# A nanobody site on a chalcone isomerase-like protein

One tryptophan, set in a strand, is the most distinctive feature of this site on the chalcone isomerase-like protein from *Ectothiorhodosinus mongolicus*. The binder is a nanobody. Every structure and outcome on this page is a model's computed view of the interface, not a laboratory measurement.

Target sequence: MITRAKKVWFAPLALMLMLSSSLGAVSMIPSNQDLVLKSSGTATWMRFVRVYDAALFAPSDARVEQVLQKDVPLSLKIEYLIGVSADNIVKAADVALARQHGPEVLDRYSTHIQRLHQSYQSTEPGDRYRLDYRPGEGISLWFNDQYLVSINDDKFARLYVGIWLGEQPLSERLRTALLNWED

Starting nanobody sequence: QVQLVESGGGLAKPGGSLRLSCVATGTFDKILLAGWYRQAPGKDRELVAEITFDGSTNYADSVKGRFTISRDDAKNAVYLQMSDLKSEDTAVYYCNIVVGDPDIPGGAEQEYWGQGTRVTVSS

Predicted complex (target, then binder):
Amino acid sequence: MITRAKKVWFAPLALMLMLSSSLGAVSMIPSNQDLVLKSSGTATWMRFVRVYDAALFAPSDARVEQVLQKDVPLSLKIEYLIGVSADNIVKAADVALARQHGPEVLDRYSTHIQRLHQSYQSTEPGDRYRLDYRPGEGISLWFNDQYLVSINDDKFARLYVGIWLGEQPLSERLRTALLNWED
Amino acid sequence: QVQLVESGGGLAKPGGSLRLSCVATGTFDKILLAGWYRQAPGKDRELVAEITFDGSTNYADSVKGRFTISRDDAKNAVYLQMSDLKSEDTAVYYCNIVVGDPDIPGGAEQEYWGQGTRVTVSS
């Protein structure tokens, strides 16, 4: 009975597969087969300064109403066109959240907000963020294809996606462009 | 919420003058960009004039030298002085205001439109 050597040899592989399967099965949203480009728009400052391009990805059969209800997975891909400090990215998000929600709601999620906002990095032109949302699970943030953070709270994730897609969003022009799907 | 109150439109003769006013009320940080757009029947809305928070201005070629945009930040007001009016200036004029924090590029700007005020130039 030589099961120890096979178990040890397969244990590192099984652990890697389990980690990959766990990350891929539970927290992974985007693949080229699962999410497709639905819309895009540009965030501007004082209408003239293009700050970033944003693209919204969702399942091929999704309807915009399902995205508004946060009933389907989505990815928001953002490419910065100028340098913006991490502090200013956080401030912009905080302004949008304060517009959309009362202080009691924001206090409830203050730890989640801090964790997510501490992960932001300053940008240079061409830097990319990706925000992945999965219904019933949460959000993940990526910077230049590198994982930064996940928040496994669906209610918070819906709130945070609302910065771009909710009522009184970060930018009404960008929200309008992101919800304008060509049928 | 911010609301825009427009005034000063009406009927004018060619060569005449009108002064449009737009006052922003409600809760907001600063007016970052303000302007006037116009839409004639059957045409797309077009920029007429705009002014940034630092006072820089931009005008449509068709109104340069005839129209002057200005702002009064103490009153949260934007003005369009229209002089030497022409029949082709006949349109509905819309105030447009972008509010936000001038120190946060791309930081949660909000855009507001007025309801429009009609300007008619006819002999």

Numbering runs sequentially along each chain. The tryptophan is Trp45 of the target. Around it lie the target's Met46, Arg47 and Phe48, a helix carrying Asn88, Lys91, Ala92, Val95 and Arg99, and, further along the chain, Leu170 and Arg173. The site is therefore greasy in the middle, with several positive charges around it. The starting nanobody reaches it mostly through CDR3, helped by Leu32 and Leu33 in CDR1 and Phe53 in CDR2. Each variant below is compared with the baseline, meaning the best design so far.

## CDR3 across Trp45 and Arg47

The first variant combines p.Asp101Thr, p.Ile104Val and p.Glu109Gly, all in CDR3. In the baseline, Asp101 only grazes the target's Trp45, while Ile104 lies against its Asn88, Lys91 and Ala92. Glu109 covers Trp45, and its side chain hydrogen-bonds to the backbone of Met46. Predicted binding is far weaker, and the baseline stays. The model finds no reliable placement, so new contacts cannot be read. Glycine has no side chain to replace Glu109's contacts, which may contribute, but the three replacements are not separated.

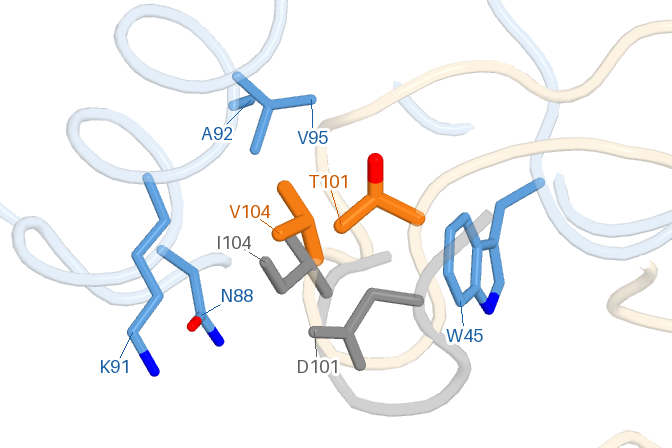
Close-up of p.Ile104Val and p.Asp101Thr, with the old side chains in gray, the new ones in orange and the target's Trp45, Asn88, Lys91, Ala92 and Val95 in blue. The close-ups each come from a single predicted structure, whose polar contacts are dashed; the description keeps to bonds found in a majority of the models.

The next variant pairs p.Asn96Arg with p.Glu111Trp. Asn96 hydrogen-bonds to the target's Arg47, and Glu111 forms salt bridges with Arg47 and Arg173. The pair is predicted to be very harmful, and the baseline is unchanged. Again the modelled pose is too uncertain to show new contacts. A likely reason is charge: the pair removes a negative side chain and adds a positive one near target arginines.

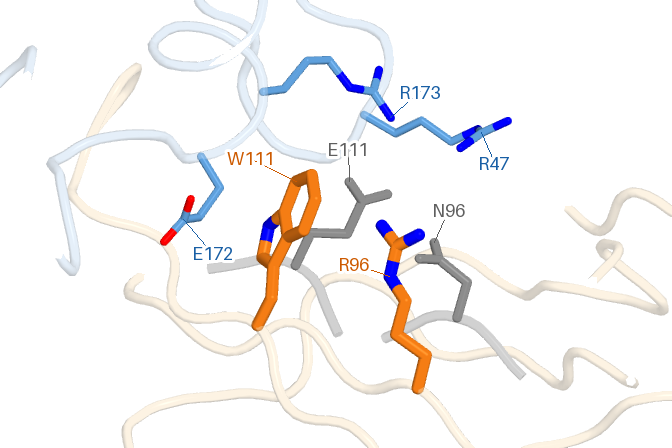
Close-up of p.Glu111Trp and p.Asn96Arg beside the target's Arg47, Glu172 and Arg173.

A single replacement follows, p.Val98Ile, also in CDR3, where Val98 makes only slight contact with the target's Arg47. The variant ranks better and becomes the new baseline. Ile98 now rests firmly against Arg47, although the binder's Gln110 loses its hydrogen bond to the target's Arg99. The extra bulk of isoleucine probably gives Arg47 better cover.

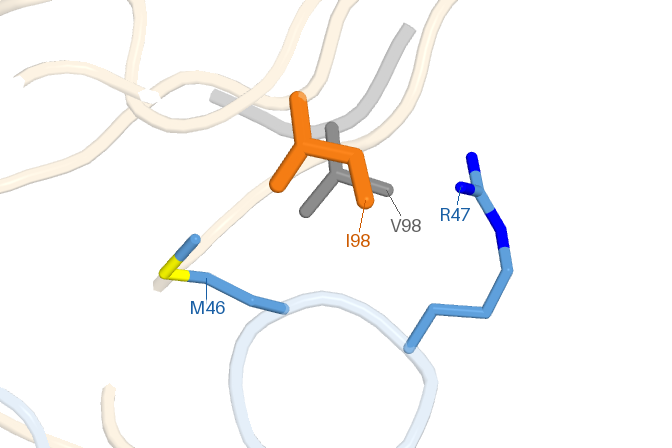
Close-up of p.Val98Ile beside the target's Met46 and Arg47.

## CDR2 and the middle of CDR3

Here p.Glu50Trp in CDR2 is combined with p.Pro105Ile in CDR3. Glu50 has no steady contact with the target, whereas Pro105 sits against Trp45. Predicted affinity increases, and both replacements are carried forward. Trp50 now covers the target's Phe48. Ile105 keeps Trp45 and adds a backbone hydrogen bond to Asn88, taking over from one made by the binder's Asp103; Ile104 also gains a backbone hydrogen bond to Trp45. More nonpolar surface against a greasy site plausibly helps, but this variant cannot say which replacement matters more.

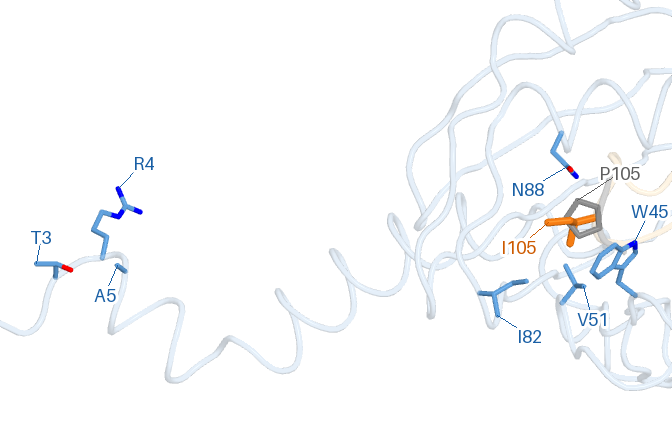
Close-up of p.Pro105Ile with the target's Thr3, Arg4, Ala5, Trp45, Val51, Ile82 and Asn88.

The following variant joins p.Trp50Ile in CDR2 to p.Asn96Pro in CDR3. Trp50 covers the target's Phe48, and Asn96 still hydrogen-bonds to Arg47. This combination is predicted to diminish binding severely, so the baseline stays. No dependable pose emerges. Proline cannot reproduce asparagine's side-chain hydrogen bond, a possible factor, though the smaller residue at 50 may share the blame.

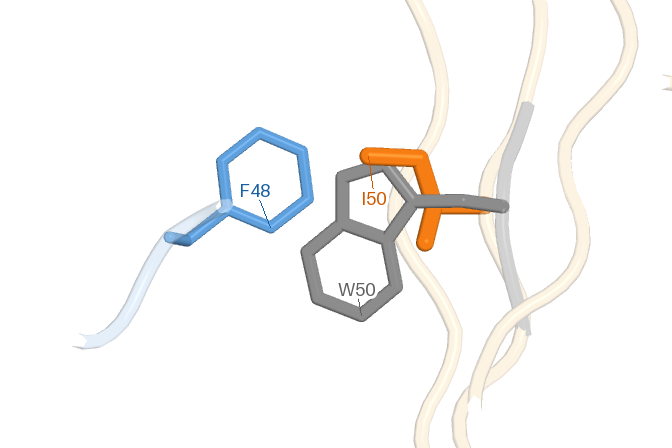
Close-up of p.Trp50Ile near the target's Phe48, with the variant laid onto the earlier design's pose.

Also in CDR2, p.Phe53Tyr changes a residue that lies against the target's Trp45 and Met46. The replacement is predicted to be harmless, with no real gain, and is not carried forward. Tyr53 keeps Met46 but no longer leans on Trp45. Retaining an aromatic ring may be enough here.

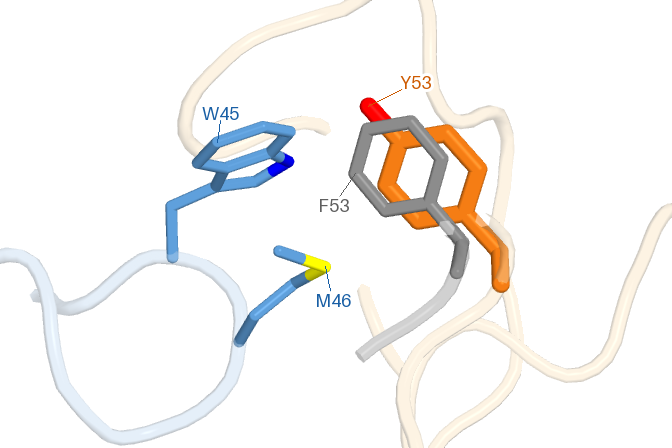
Close-up of p.Phe53Tyr beside the target's Trp45 and Met46.

## Glu109, CDR1 and Ile105

In p.Glu109Leu, the CDR3 residue being replaced both covers the target's Trp45 and hydrogen-bonds through its side chain to the backbone of Met46. The variant ranks far worse, leaving the baseline in place. Its pose is too uncertain for contacts to be assigned. Leucine can offer nonpolar cover but not the hydrogen bond, which suggests that the polar group matters.

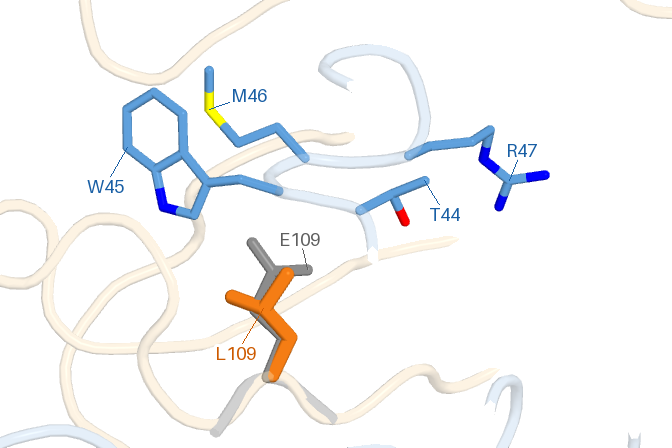
Close-up of p.Glu109Leu near the target's Thr44, Trp45, Met46 and Arg47, with the variant laid onto the earlier design's pose.

CDR1 changes next, through p.Leu32Met and p.Leu33Val together. Leu32 rests on the target's Met46, and Leu33 on Arg47 and Phe48. Predicted binding is about the same, and the baseline is kept. Met32 reaches Trp45 as well as Met46, while Val33 shifts to Met46. All four side chains are nonpolar, which probably explains the tolerance.

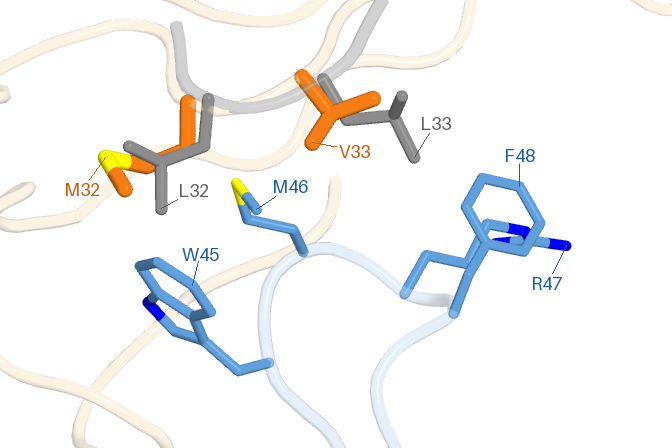
Close-up of p.Leu33Val and p.Leu32Met with the target's Trp45, Met46, Arg47 and Phe48.

The variant p.Ile105Pro restores the starting residue at one CDR3 position. Ile105 covers the target's Trp45 and makes a backbone hydrogen bond to Asn88. Predicted binding is weaker, so isoleucine remains in the baseline. Pro105 still touches Trp45 but loses its own bond to Asn88, while the binder's Asp103 regains one. Isoleucine's larger nonpolar side chain may suit this spot better; either way, the test isolates a benefit from Ile105.

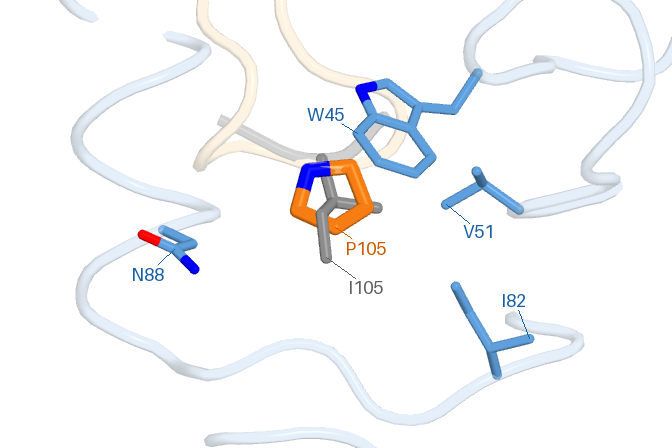
Close-up of p.Ile105Pro with the target's Trp45, Val51, Ile82 and Asn88.

## The end of CDR3, near Arg99 and Leu170

Three CDR3 replacements arrive together: p.Asp103Glu, p.Ala108Gly and p.Gln110Leu. Asp103 scarcely meets the target's Asn88. Ala108 touches Val95 and makes backbone hydrogen bonds to Arg99 and Leu170, while Gln110 lies along Arg99. The variant is predicted to boost binding and becomes the baseline. Glu103 remains marginal, Gly108 keeps only the bond to Arg99, and Leu110 still covers Arg99. These contacts do not explain the gain, nor can it be assigned to one replacement.

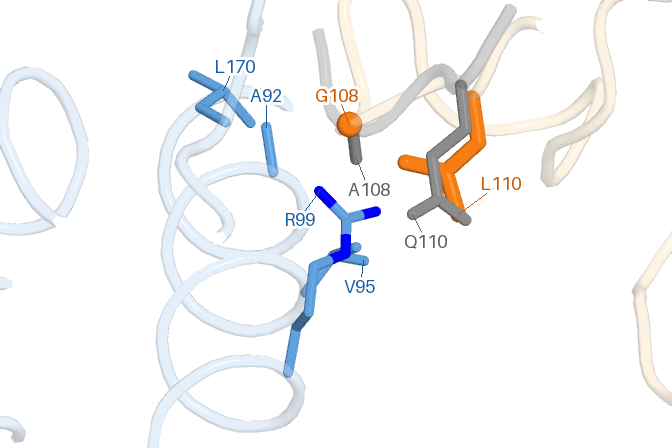
Close-up of p.Ala108Gly and p.Gln110Leu with the target's Ala92, Val95, Arg99 and Leu170.

Next come p.Trp50Glu in CDR2 and p.Gly106Phe and p.Leu110Arg in CDR3. Trp50 covers the target's Phe48, Gly106 lightly brushes Thr44, Trp45, Ala92 and Leu170, and Leu110 lies on Arg99. The variant ranks level with the baseline, which stays. Glu50 still meets Phe48, Phe106 spreads over a patch including Trp45, Val51 and Leu170, and Arg110 places like charge near Arg99. Phe106's added nonpolar contact may offset losses elsewhere, but the trade is unresolved.

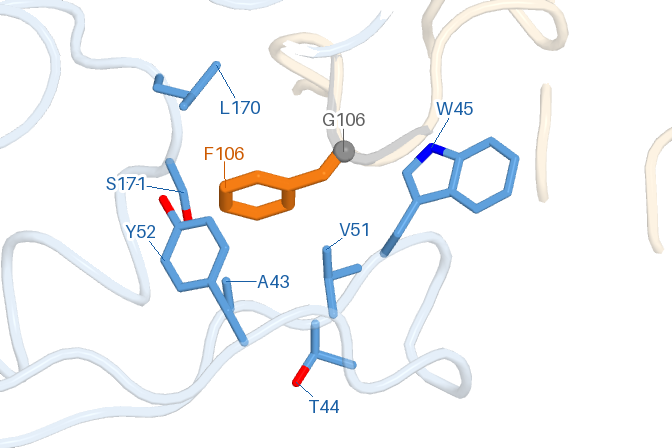
Close-up of p.Gly106Phe with the target's Ala43, Thr44, Trp45, Val51, Tyr52, Leu170 and Ser171.

## CDR1, CDR2 and the helix-facing part of CDR3

In CDR1, p.Leu33Phe replaces a residue resting on the target's Met46 and Phe48. No clear change in affinity is predicted, and the baseline stands. Phe33 holds both contacts and adds Arg47. Another nonpolar side chain evidently fits the model here, without improving it.

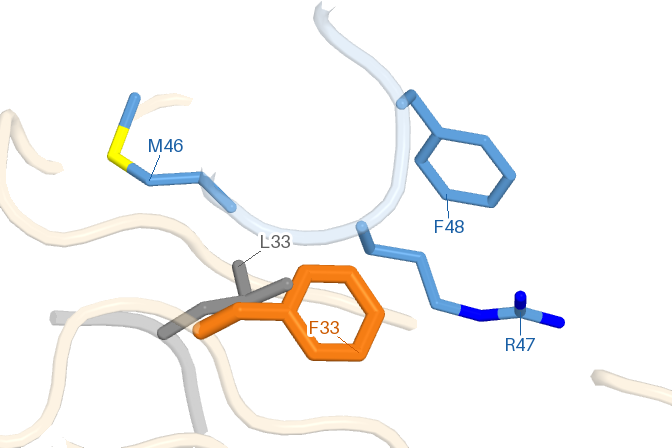
Close-up of p.Leu33Phe beside the target's Met46, Arg47 and Phe48.

The CDR3 variant that follows carries p.Asp101Tyr, p.Pro102His and p.Gly107Asp. Asp101 has no steady contact, Pro102 grazes the target's Trp45, and Gly107 lightly touches Trp45, Ala92, Val95 and Leu170. Predicted affinity decreases sharply, and the baseline is retained. The interface cannot be placed with confidence. Asp107 would bring charge into largely nonpolar surroundings, a possible cause among three.

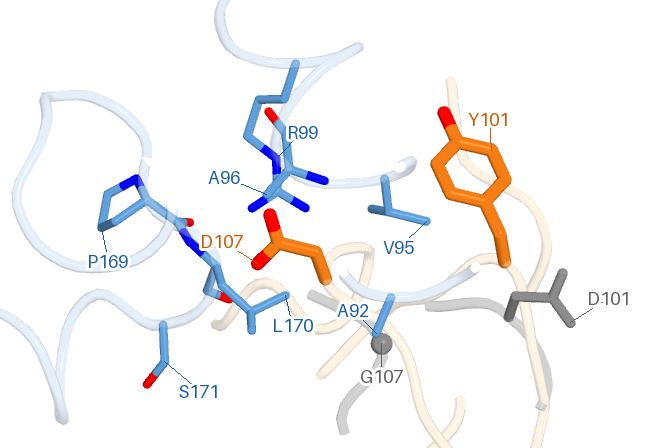
Close-up of p.Gly107Asp and p.Asp101Tyr near the target's Ala92, Val95, Ala96, Arg99, Pro169, Leu170 and Ser171, with the variant laid onto the earlier design's pose.

Another triple variant has p.Leu32Ile in CDR1 plus p.Ile104Val and p.Ile105Phe in CDR3. Leu32 rests on the target's Met46, Ile104 on Lys91 and Ala92, and Ile105 on Trp45 and Val51, with a backbone hydrogen bond to Asn88. It ranks far worse, so nothing carries forward. Ile32 and Val104 keep their partners; Phe105 gains Val84 but loses the backbone bond. Even a new salt bridge from the binder's Asp101 to Lys91 accompanies this drop, which the contacts leave largely unexplained.

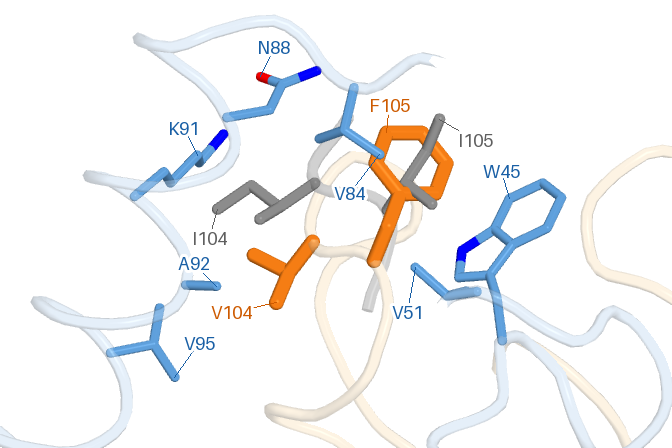
Close-up of p.Ile105Phe and p.Ile104Val with the target's Trp45, Val51, Val84, Asn88, Lys91, Ala92 and Val95.

The pair p.Leu33Trp and p.Trp50Ile alters CDR1 and CDR2. Leu33 rests on the target's Met46 and Phe48, and Trp50 covers Phe48. Predicted binding is weaker, and the baseline remains. Trp33 meets Arg47 and Phe48, Ile50 hardly reaches Phe48, and the binder's Phe53 loses Met46. The smaller side chain at 50 may leave Phe48 less covered, though the pair is not separated.

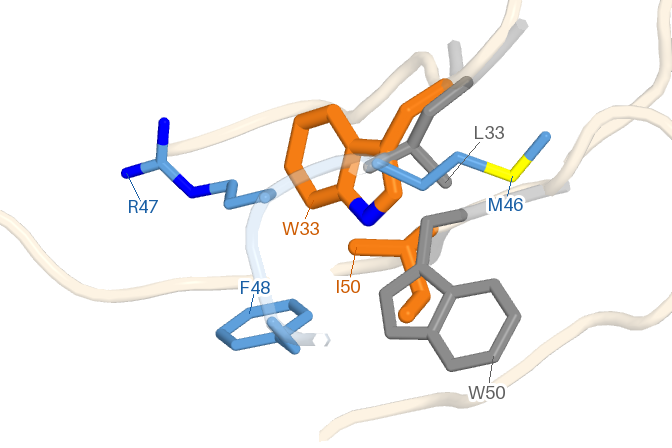
Close-up of p.Leu33Trp and p.Trp50Ile with the target's Met46, Arg47 and Phe48.

A lone CDR3 replacement, p.Ile104Asn, affects the residue lying against the target's Lys91 and Ala92. It is predicted to be strongly harmful, and Ile104 stays in the baseline. No trustworthy new contacts appear. Asparagine is polar and offers less nonpolar cover, a plausible reason for the loss.

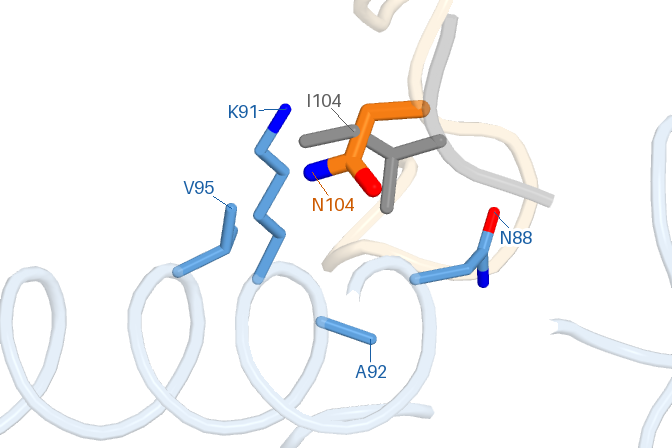
Close-up of p.Ile104Asn near the target's Asn88, Lys91, Ala92 and Val95, with the variant laid onto the earlier design's pose.

Position 104 changes again in p.Ile104Arg, alongside p.Asn96Ala and p.Pro102Ile in the same loop. Asn96 hydrogen-bonds to the target's Arg47, Pro102 only skims Trp45, and Ile104 covers Lys91 and Ala92. Predicted binding is far weaker, with the baseline unchanged. The pose is again unreliable. Arg104 would put positive charge near Lys91, a likely problem, although losing Asn96's side-chain bond could also contribute.

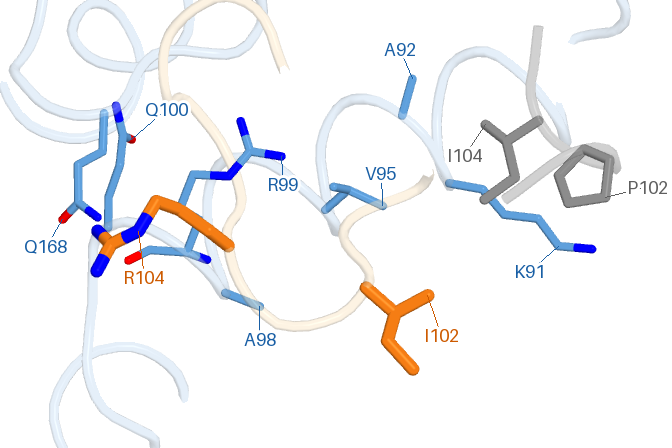
Close-up of p.Ile104Arg and p.Pro102Ile near the target's Lys91, Ala92, Val95, Ala98, Arg99, Gln100 and Gln168, with the variant laid onto the earlier design's pose.

Finally, p.Asp101Thr is paired with p.Gly108Thr in CDR3. Asp101 has no steady contact, while Gly108 makes a backbone hydrogen bond to the target's Arg99. The variant ranks far worse and is not carried forward. Thr101 grazes Trp45; Thr108 presses on Val95, Ala96, Arg99 and Leu170 but loses the backbone bond, and the binder's Leu33 moves from Met46 to Arg47. Extra bulk at 108 may disturb the fit, but the pair leaves this uncertain.

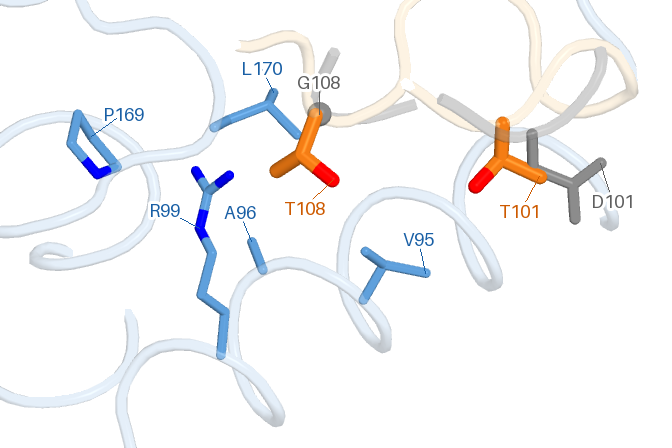
Close-up of p.Gly108Thr and p.Asp101Thr with the target's Val95, Ala96, Arg99, Pro169 and Leu170.

## The complete interface

The overall best design carries p.Glu50Trp, p.Val98Ile, p.Asp103Glu, p.Pro105Ile, p.Ala108Gly and p.Gln110Leu. It ranks far better than the start, and its modelled interface is confident.

Final nanobody sequence: QVQLVESGGGLAKPGGSLRLSCVATGTFDKILLAGWYRQAPGKDRELVAWITFDGSTNYADSVKGRFTISRDDAKNAVYLQMSDLKSEDTAVYYCNIIVGDPEIIGGGELEYWGQGTRVTVSS

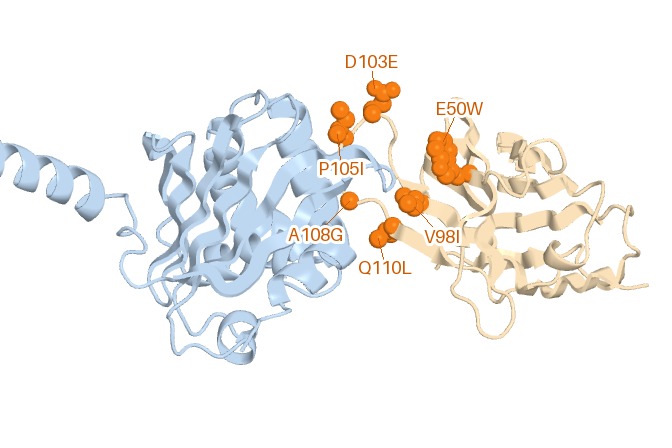
The whole final complex, with the target in pale blue, the binder in pale orange and the side chains that differ from the start as orange spheres.

## What this target wants from a binder

The predictions favor a nonpolar centre framed by a few exact polar contacts. The clearest evidence concerns binder positions 104, 105 and 109. Isoleucine at 104 suits the target's Lys91 and Ala92; asparagine alone is strongly disfavored, and the valine and arginine variants also fall, though in combinations. At 105, isoleucine against Trp45 is favored over proline. Glu109 should keep its side-chain bond to the backbone of Met46, since leucine is a poor substitute.

Isoleucine at 98 is favored over valine for covering Arg47. Asn96 and Glu111 also face that arginine, and every variant that changes either one does far worse, but never in isolation. Keeping a hydrogen-bonding side chain at 96 and a negative one at 111 is therefore the cautious choice.

CDR1 and CDR2 are more forgiving. Position 33 accepts several nonpolar side chains, and position 53 accepts phenylalanine or tyrosine. Tryptophan at 50 belongs to an improved pair, yet glutamate there is tolerated in one combination, so its own value is unsettled.

Near Arg99, glycine at 108 and leucine at 110 come with a gain, but their separate effects are unknown. Bulk at 108, charge at 107 and extra positive charge near the target's arginines or Lys91 are best approached warily. Added contacts alone are a poor guide: some variants gain them and still rank far worse.